Target, an EthD domain-containing protein from Leotiomycetes: MTFILTLLYPKGSKDFDLDYYLNTHMPMVTRAWQNPSDGLRKWQVVKLDPSTGYVTKCILTWDNQESVGKAFGGEDGKKILDDIPNFSETQPERHAGEVVGES

Starting binder, a nanobody (VHH): EVQLVESGGGLVQPGGSLRLSCAASGFFFFLHDYSWVRQAPGKGLEWIGRILVSGDTEYNPSLKSLVTISRDNSKNTLYLQMNSLRAEDTATYYCARDNPRHFGKPYGNLDYLDYWGQGTTVTVSS

The two are predicted to dock like this:
Amino acid sequence: MTFILTLLYPKGSKDFDLDYYLNTHMPMVTRAWQNPSDGLRKWQVVKLDPSTGYVTKCILTWDNQESVGKAFGGEDGKKILDDIPNFSETQPERHAGEVVGES
Amino acid sequence: EVQLVESGGGLVQPGGSLRLSCAASGFFFFLHDYSWVRQAPGKGLEWIGRILVSGDTEYNPSLKSLVTISRDNSKNTLYLQMNSLRAEDTATYYCARDNPRHFGKPYGNLDYLDYWGQGTTVTVSS
């Protein structure tokens, strides 16, 4: 079943570095996981309404839950997670689940 | 329901080693950080260490030489390896889901632990 991982980055005292995120971090994610064997289908980065308390949302669409667990458990997962301090001073909130309905 | 269940406790001789397991169910294990905490008889809670989503670990400096925390996301299981055990390591050992707000803290704040297991008892005795 299609599995969605959503990352919500809280507003911090320093600005979220969106240029780094889009031009450095997310290309690392694409190279690591966006292929048939690793199972990331696409990602979408959303600039959020600043009044929400969150500045950036990333939506990762995966083939299945097992693909996500494998990805984050591997060497590339560690590299990608260790990169977060380069663009965000806070850890993202992580939400995930299976798609159970769509149009 | 969210569950964490510790296992692997028991009687061990001084100088011995023991590996504790913490099995998770009812939530997505791979999304979270986890801590181990222990409580010796008649004593308060002592934070042992944590493992982050990344696999990076942080330890209580007084225990760092004795313990190793690991995780296996494919088995939804957290581990605590303990070596060179002493009588003072006799305690109930708990795993807990950990939600630190910021990077880089050397000690866990127990206030960030939202779900706890029931504990497993380790007795170090001849």

The site combined target helices (including V68, F72, K78, L81 and D82), strands (including F3, L5 and R94) and a loop around Q91. At the start, the binder's CDR1 set F28, F30 and L31 against the helix and strand surface, CDR2 placed V53, S54 and D56 around target L81, and CDR3 reached the loop with F103. Numbering is sequential along each chain and follows no antibody scheme. All structures and binding effects here were computed, and none were measured in a lab.

The first design changed L to E at position 31, in CDR1, and was computed to bind much more weakly than the starting baseline. Leucine had rested against target R94. Glutamate might seem a natural partner for arginine, but no reliable pose emerged, so leucine's nonpolar surface may have mattered more than charge pairing. Leucine stayed.

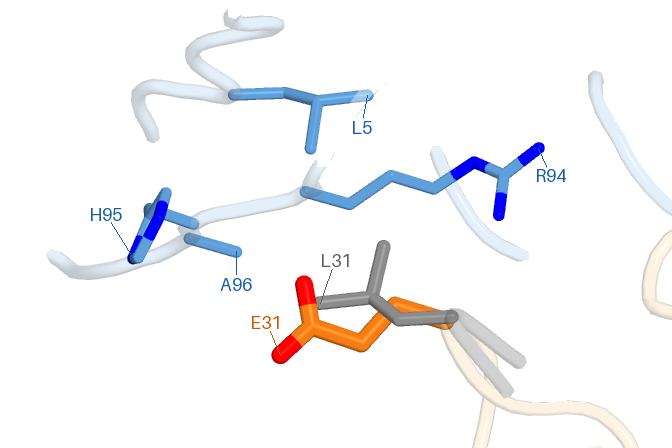
L to E at position 31 near target L5, R94 and A96, with the old side chain gray, the new one orange and target residues blue. Here and below, any dashes link polar atoms that lie close in one sampled model; the text goes by what most predictions agree on, which may be fewer bonds.

With S to D at position 54, in CDR2, predicted engagement of the target waned. Serine had sat against target L81, whereas aspartate only grazed target D82, and binder F103 lost its contacts with target I84 and P85. A negative charge probably fitted poorly beside a leucine and another acid. The mutation was dropped.

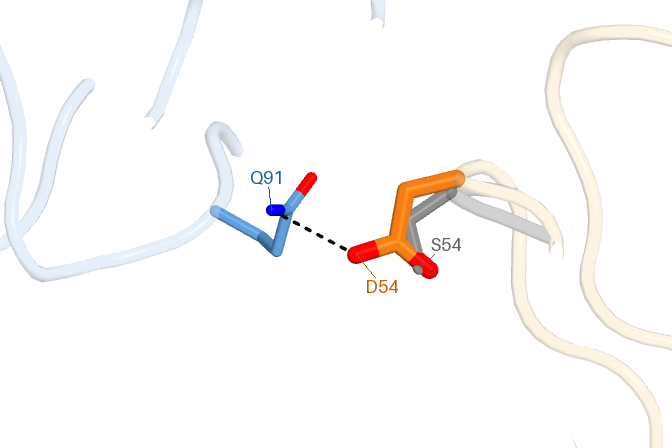
S to D at position 54 with target Q91, the old binder laid onto the new pose.

Versus the baseline, D to N at position 56, also in CDR2, was predicted to bind far better. Aspartate had formed a salt bridge with target K78, but lay close to the like charge of target D82. Neutral asparagine hydrogen-bonded to both, which suggests that relieving the repulsion was worth more than the salt bridge. Binder L31 also gained contact with target F72, and binder H102 a backbone hydrogen bond to target Q91. This became the baseline.

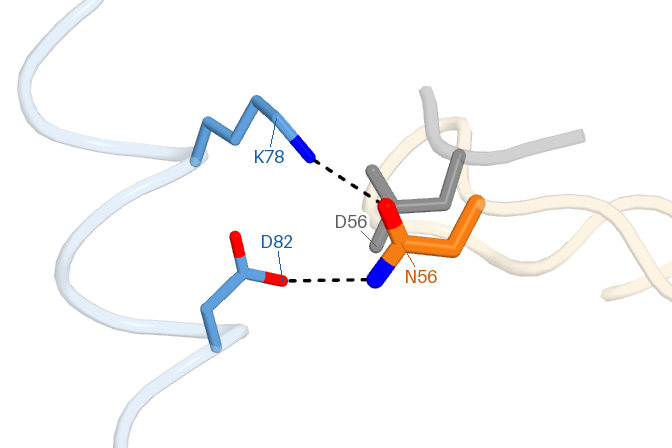
D to N at position 56 beside target K78 and D82.

Much weaker binding was computed for F to A at position 30, in CDR1. The ring had covered target V68, G69 and F72, while alanine scarcely reached G69. Binder L31, V53 and H102 lost contacts too. New ones, from binder N73 to the backbone of target G69 and binder F103 to target T90, apparently could not replace that hydrophobic coverage. Phenylalanine was retained.

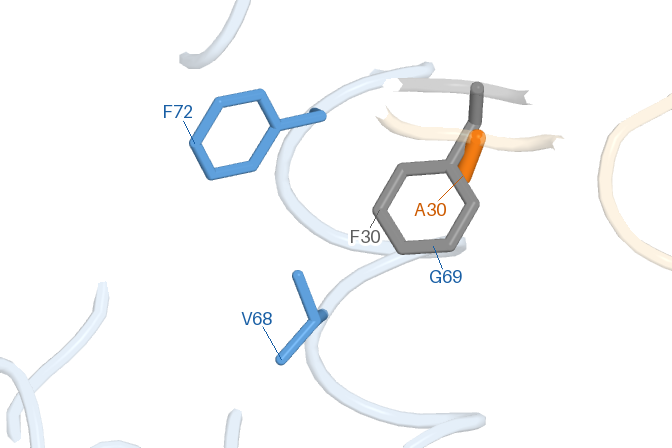
F to A at position 30 with target V68, G69 and F72.

Modelled engagement fell sharply with S to Y at position 54. Serine's contact with target L81 gave way to a complex with no dependable pose. A large ring may not have fitted there, though there were no trustworthy new contacts to confirm it. The baseline stood.

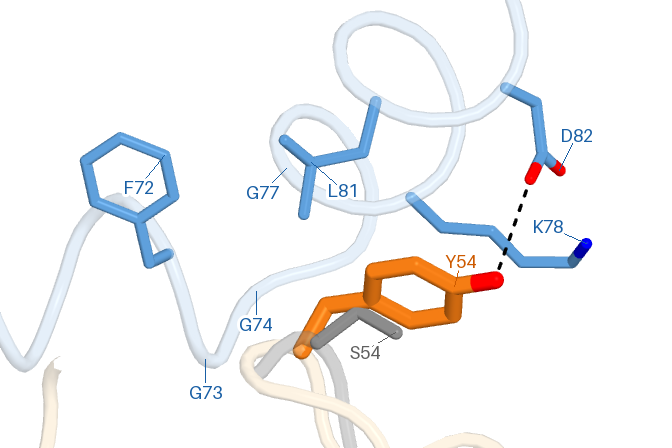
S to Y at position 54 with target F72, K78, L81 and D82, the old binder overlaid on the new pose.

Compared with the baseline, F to Y at position 103, in CDR3, was expected to bind worse. Phenylalanine had lain against target I84, P85, E89 and Q91, and tyrosine kept only Q91. Binder V53 also lost target R94, and binder H102 its hydrogen bond to target Q91. The added hydroxyl was plausibly unwelcome by the nonpolar I84 and P85, and the mutation was not kept.

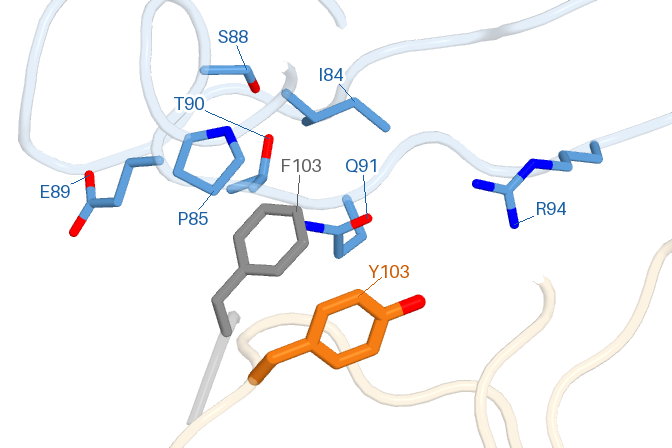
F to Y at position 103 among target I84, P85, E89 and Q91.

For F to I at position 28, in CDR1, the calculation gave tighter binding. Phenylalanine had touched target F3, Q65, A96 and G97, and isoleucine kept just F3 and Q65. A smaller aliphatic side chain may have sat more comfortably, but the contacts alone did not explain the gain. The baseline now carried I28 and N56.

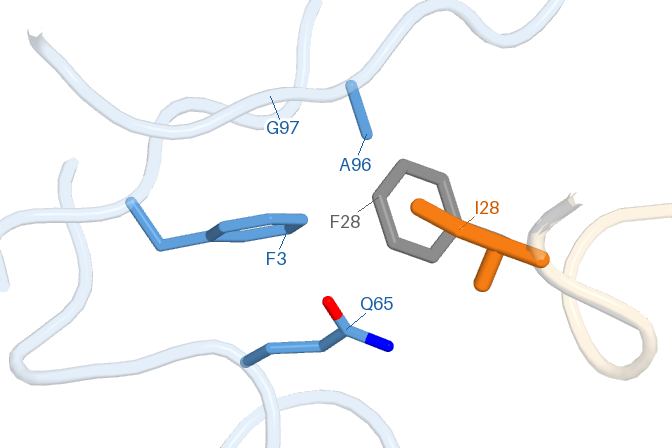
F to I at position 28 with target F3, Q65, A96 and G97.

Predicted engagement was essentially unchanged by G to N at position 104, in CDR3. Neither residue made a lasting contact with the target, which probably explains why adding a side chain mattered so little. Glycine stayed.

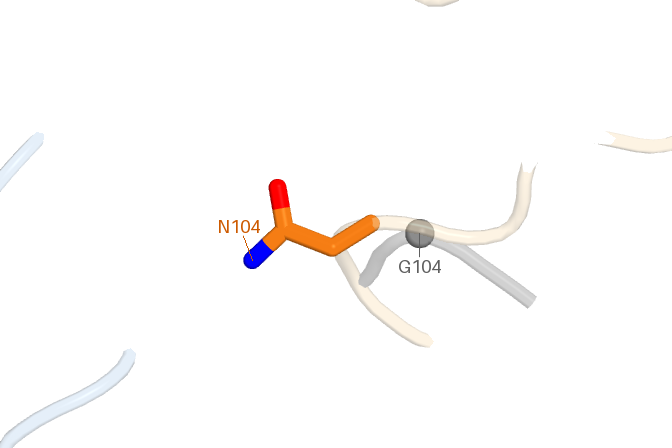
G to N at position 104, with no target residue close enough to draw.

Against the updated baseline, S to D at position 54 was predicted to bind far worse. The residue traded target L81 for Q91 as the binder shifted. Binder F30 lost target G69, and binder L31 left target L5 and F72 for R94. As before, aspartate here seemed to disturb hydrophobic contacts well beyond its own loop, and it was discarded.

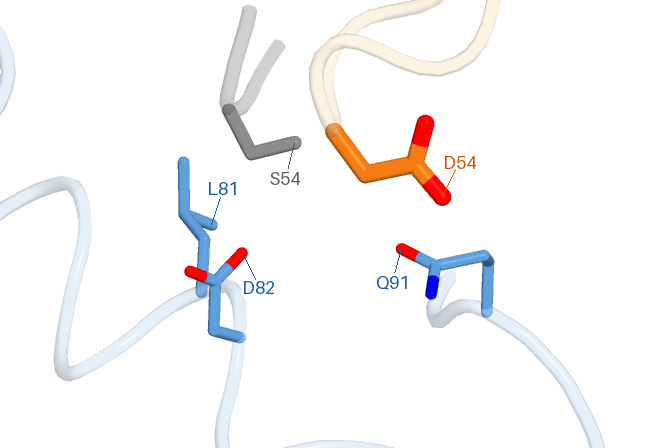
S to D at position 54 with target L81, D82 and Q91.

On the same baseline, F to Y at position 103 gave weaker computed binding. Tyrosine again held target Q91 while giving up I84, P85 and E89. The contact of binder V53 with target R94 and the hydrogen bond of binder H102 to target Q91 disappeared as well. Having I28 in place evidently did not make the hydroxyl acceptable, and F103 remained.

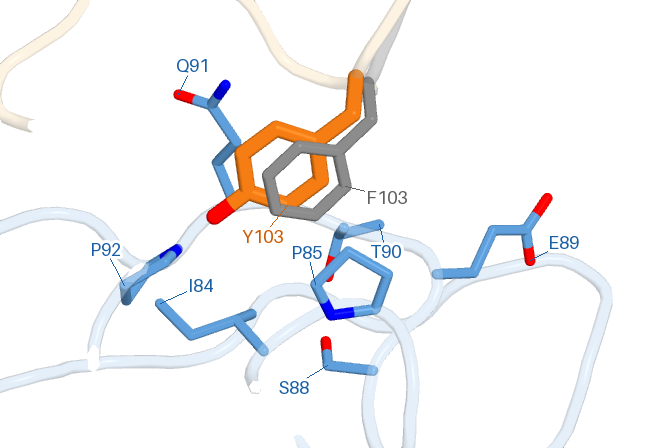
F to Y at position 103 near target I84, P85, Q91 and P92.

Engagement by the design with F to D at position 103 dropped steeply in the prediction. Aspartate kept none of the ring's contacts and found no stable replacement. The pose moved, separating binder V53 from target F72 and binder H102 from target E89 and Q91. Together with the tyrosine results, this suggested that a nonpolar ring anchored CDR3. The baseline was unchanged.

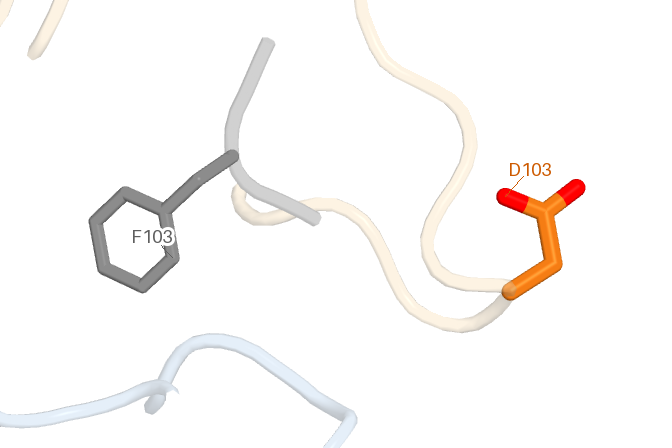
F to D at position 103, with the old binder laid onto the new pose and no target residue near enough to draw.

Relative to the baseline with I28 and N56, S to Y at position 54 was modelled to bind far worse. Once more, replacing the serine beside target L81 left the binder without a credible placement. Since both tyrosine and aspartate had fared badly, the position appeared to favor something small and uncharged. Serine stayed.

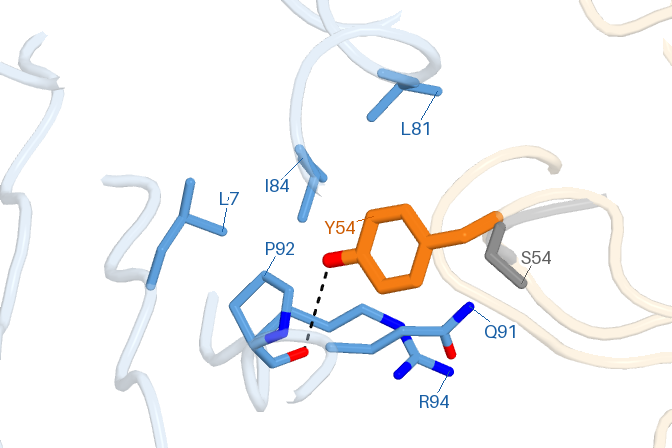
S to Y at position 54 with target L7, L81, I84 and R94, the old binder superimposed on the new pose.

Tighter binding was computed for V to W at position 53, in CDR2. Tryptophan touched the same target residues as valine, F72, L81 and R94, but its broad ring probably filled the space among them more fully. Binder D33 also gained a salt bridge with target R94. In exchange, binder I28 loosened from target F3 and Q65, and binder L31 lost target F72. W53 joined the baseline.

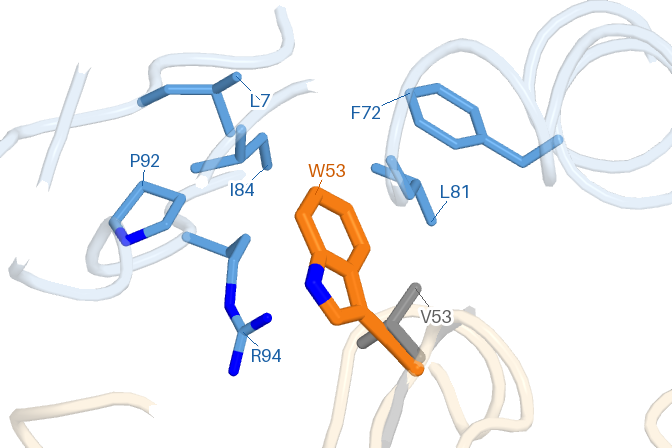
V to W at position 53 among target L7, F72, L81 and R94.

With W to D at position 53, expected engagement weakened greatly. The ring that had met target F72, L81 and R94 was gone, and no convincing pose remained. As at position 31, a nearby arginine seemed insufficient to make an acid suit largely hydrophobic surroundings. Tryptophan was kept.

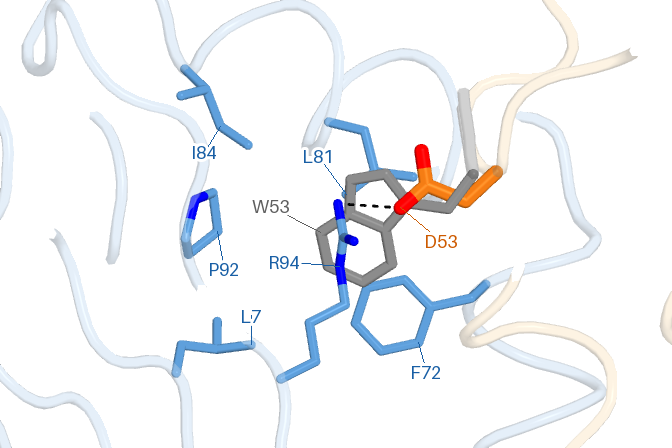
W to D at position 53 with target F72, L81, I84 and R94.

Versus the baseline, I to L at position 28 was predicted to bind about equally well. Isoleucine by then only brushed target F3, Q65 and A96, while leucine settled against F3 and Q65. The closer contact brought no clear benefit, suggesting that either aliphatic shape would serve. I28 remained.

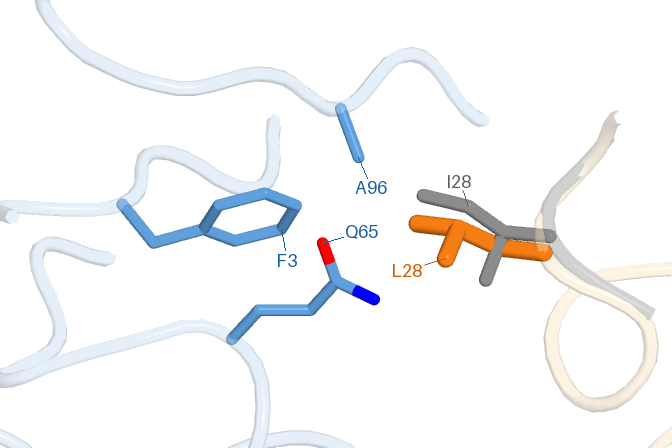
I to L at position 28 near target F3, Q65 and A96.

For L to Y at position 31, computed binding was much weaker. Leucine had rested on target L5. Tyrosine instead lay against target R94 and A96 and made a backbone hydrogen bond to R94, while binder I28 regained target F3 and Q65. These added contacts did not account for the result, though losing leucine's nonpolar fit against L5 may have outweighed them. The mutation was rejected.

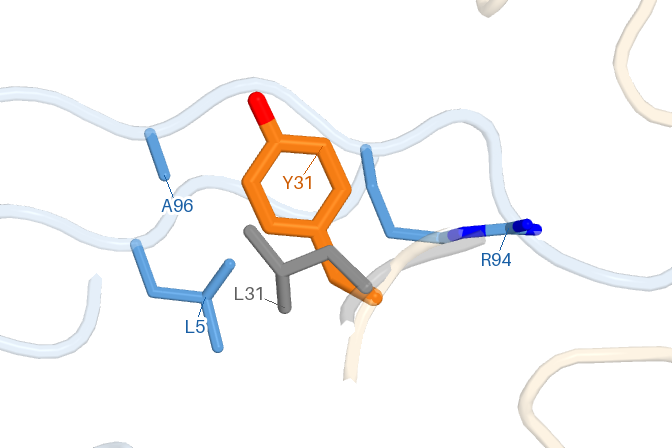
L to Y at position 31 with target L5, R94 and A96.

The best design overall combined F to I at position 28, V to W at position 53 and D to N at position 56. It had a confidently modelled interface and was predicted to bind far better than the starting nanobody.

Final sequence: EVQLVESGGGLVQPGGSLRLSCAASGFIFFLHDYSWVRQAPGKGLEWIGRILWSGNTEYNPSLKSLVTISRDNSKNTLYLQMNSLRAEDTATYYCARDNPRHFGKPYGNLDYLDYWGQGTTVTVSS

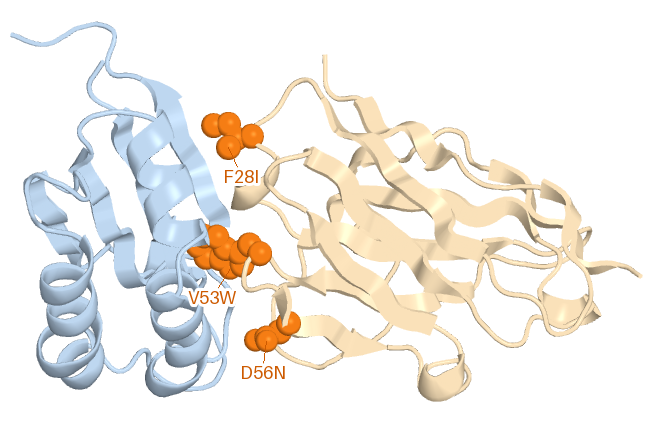
The whole final complex, with the target pale blue, the binder pale orange and the changed side chains I28, W53 and N56 as orange spheres.

The predictions favored a binder with hydrophobic anchors in every CDR. In CDR1, that meant the F30 ring over target V68, G69 and F72, and aliphatic L31 against target L5. In CDR2 it meant bulky W53 among target F72, L81 and R94, and in CDR3 the unsubstituted F103 ring by target I84 and P85. Position 28 did better with isoleucine than phenylalanine, and leucine served about as well.

Around those anchors, the models preferred small, neutral S54 beside target L81 and a neutral amide at position 56 to hydrogen-bond with target K78 and D82. The final interface also included binder D33 paired with target R94, binder L52, R101 and H102 at target Q91, and R101 bonded to the backbone of target K11, although none of those binder positions was varied. The changes to avoid, by these predictions, were acids at binder positions 31, 53, 54, 56 and 103, tyrosine at 31, 54 and 103, and trimming position 30 to alanine.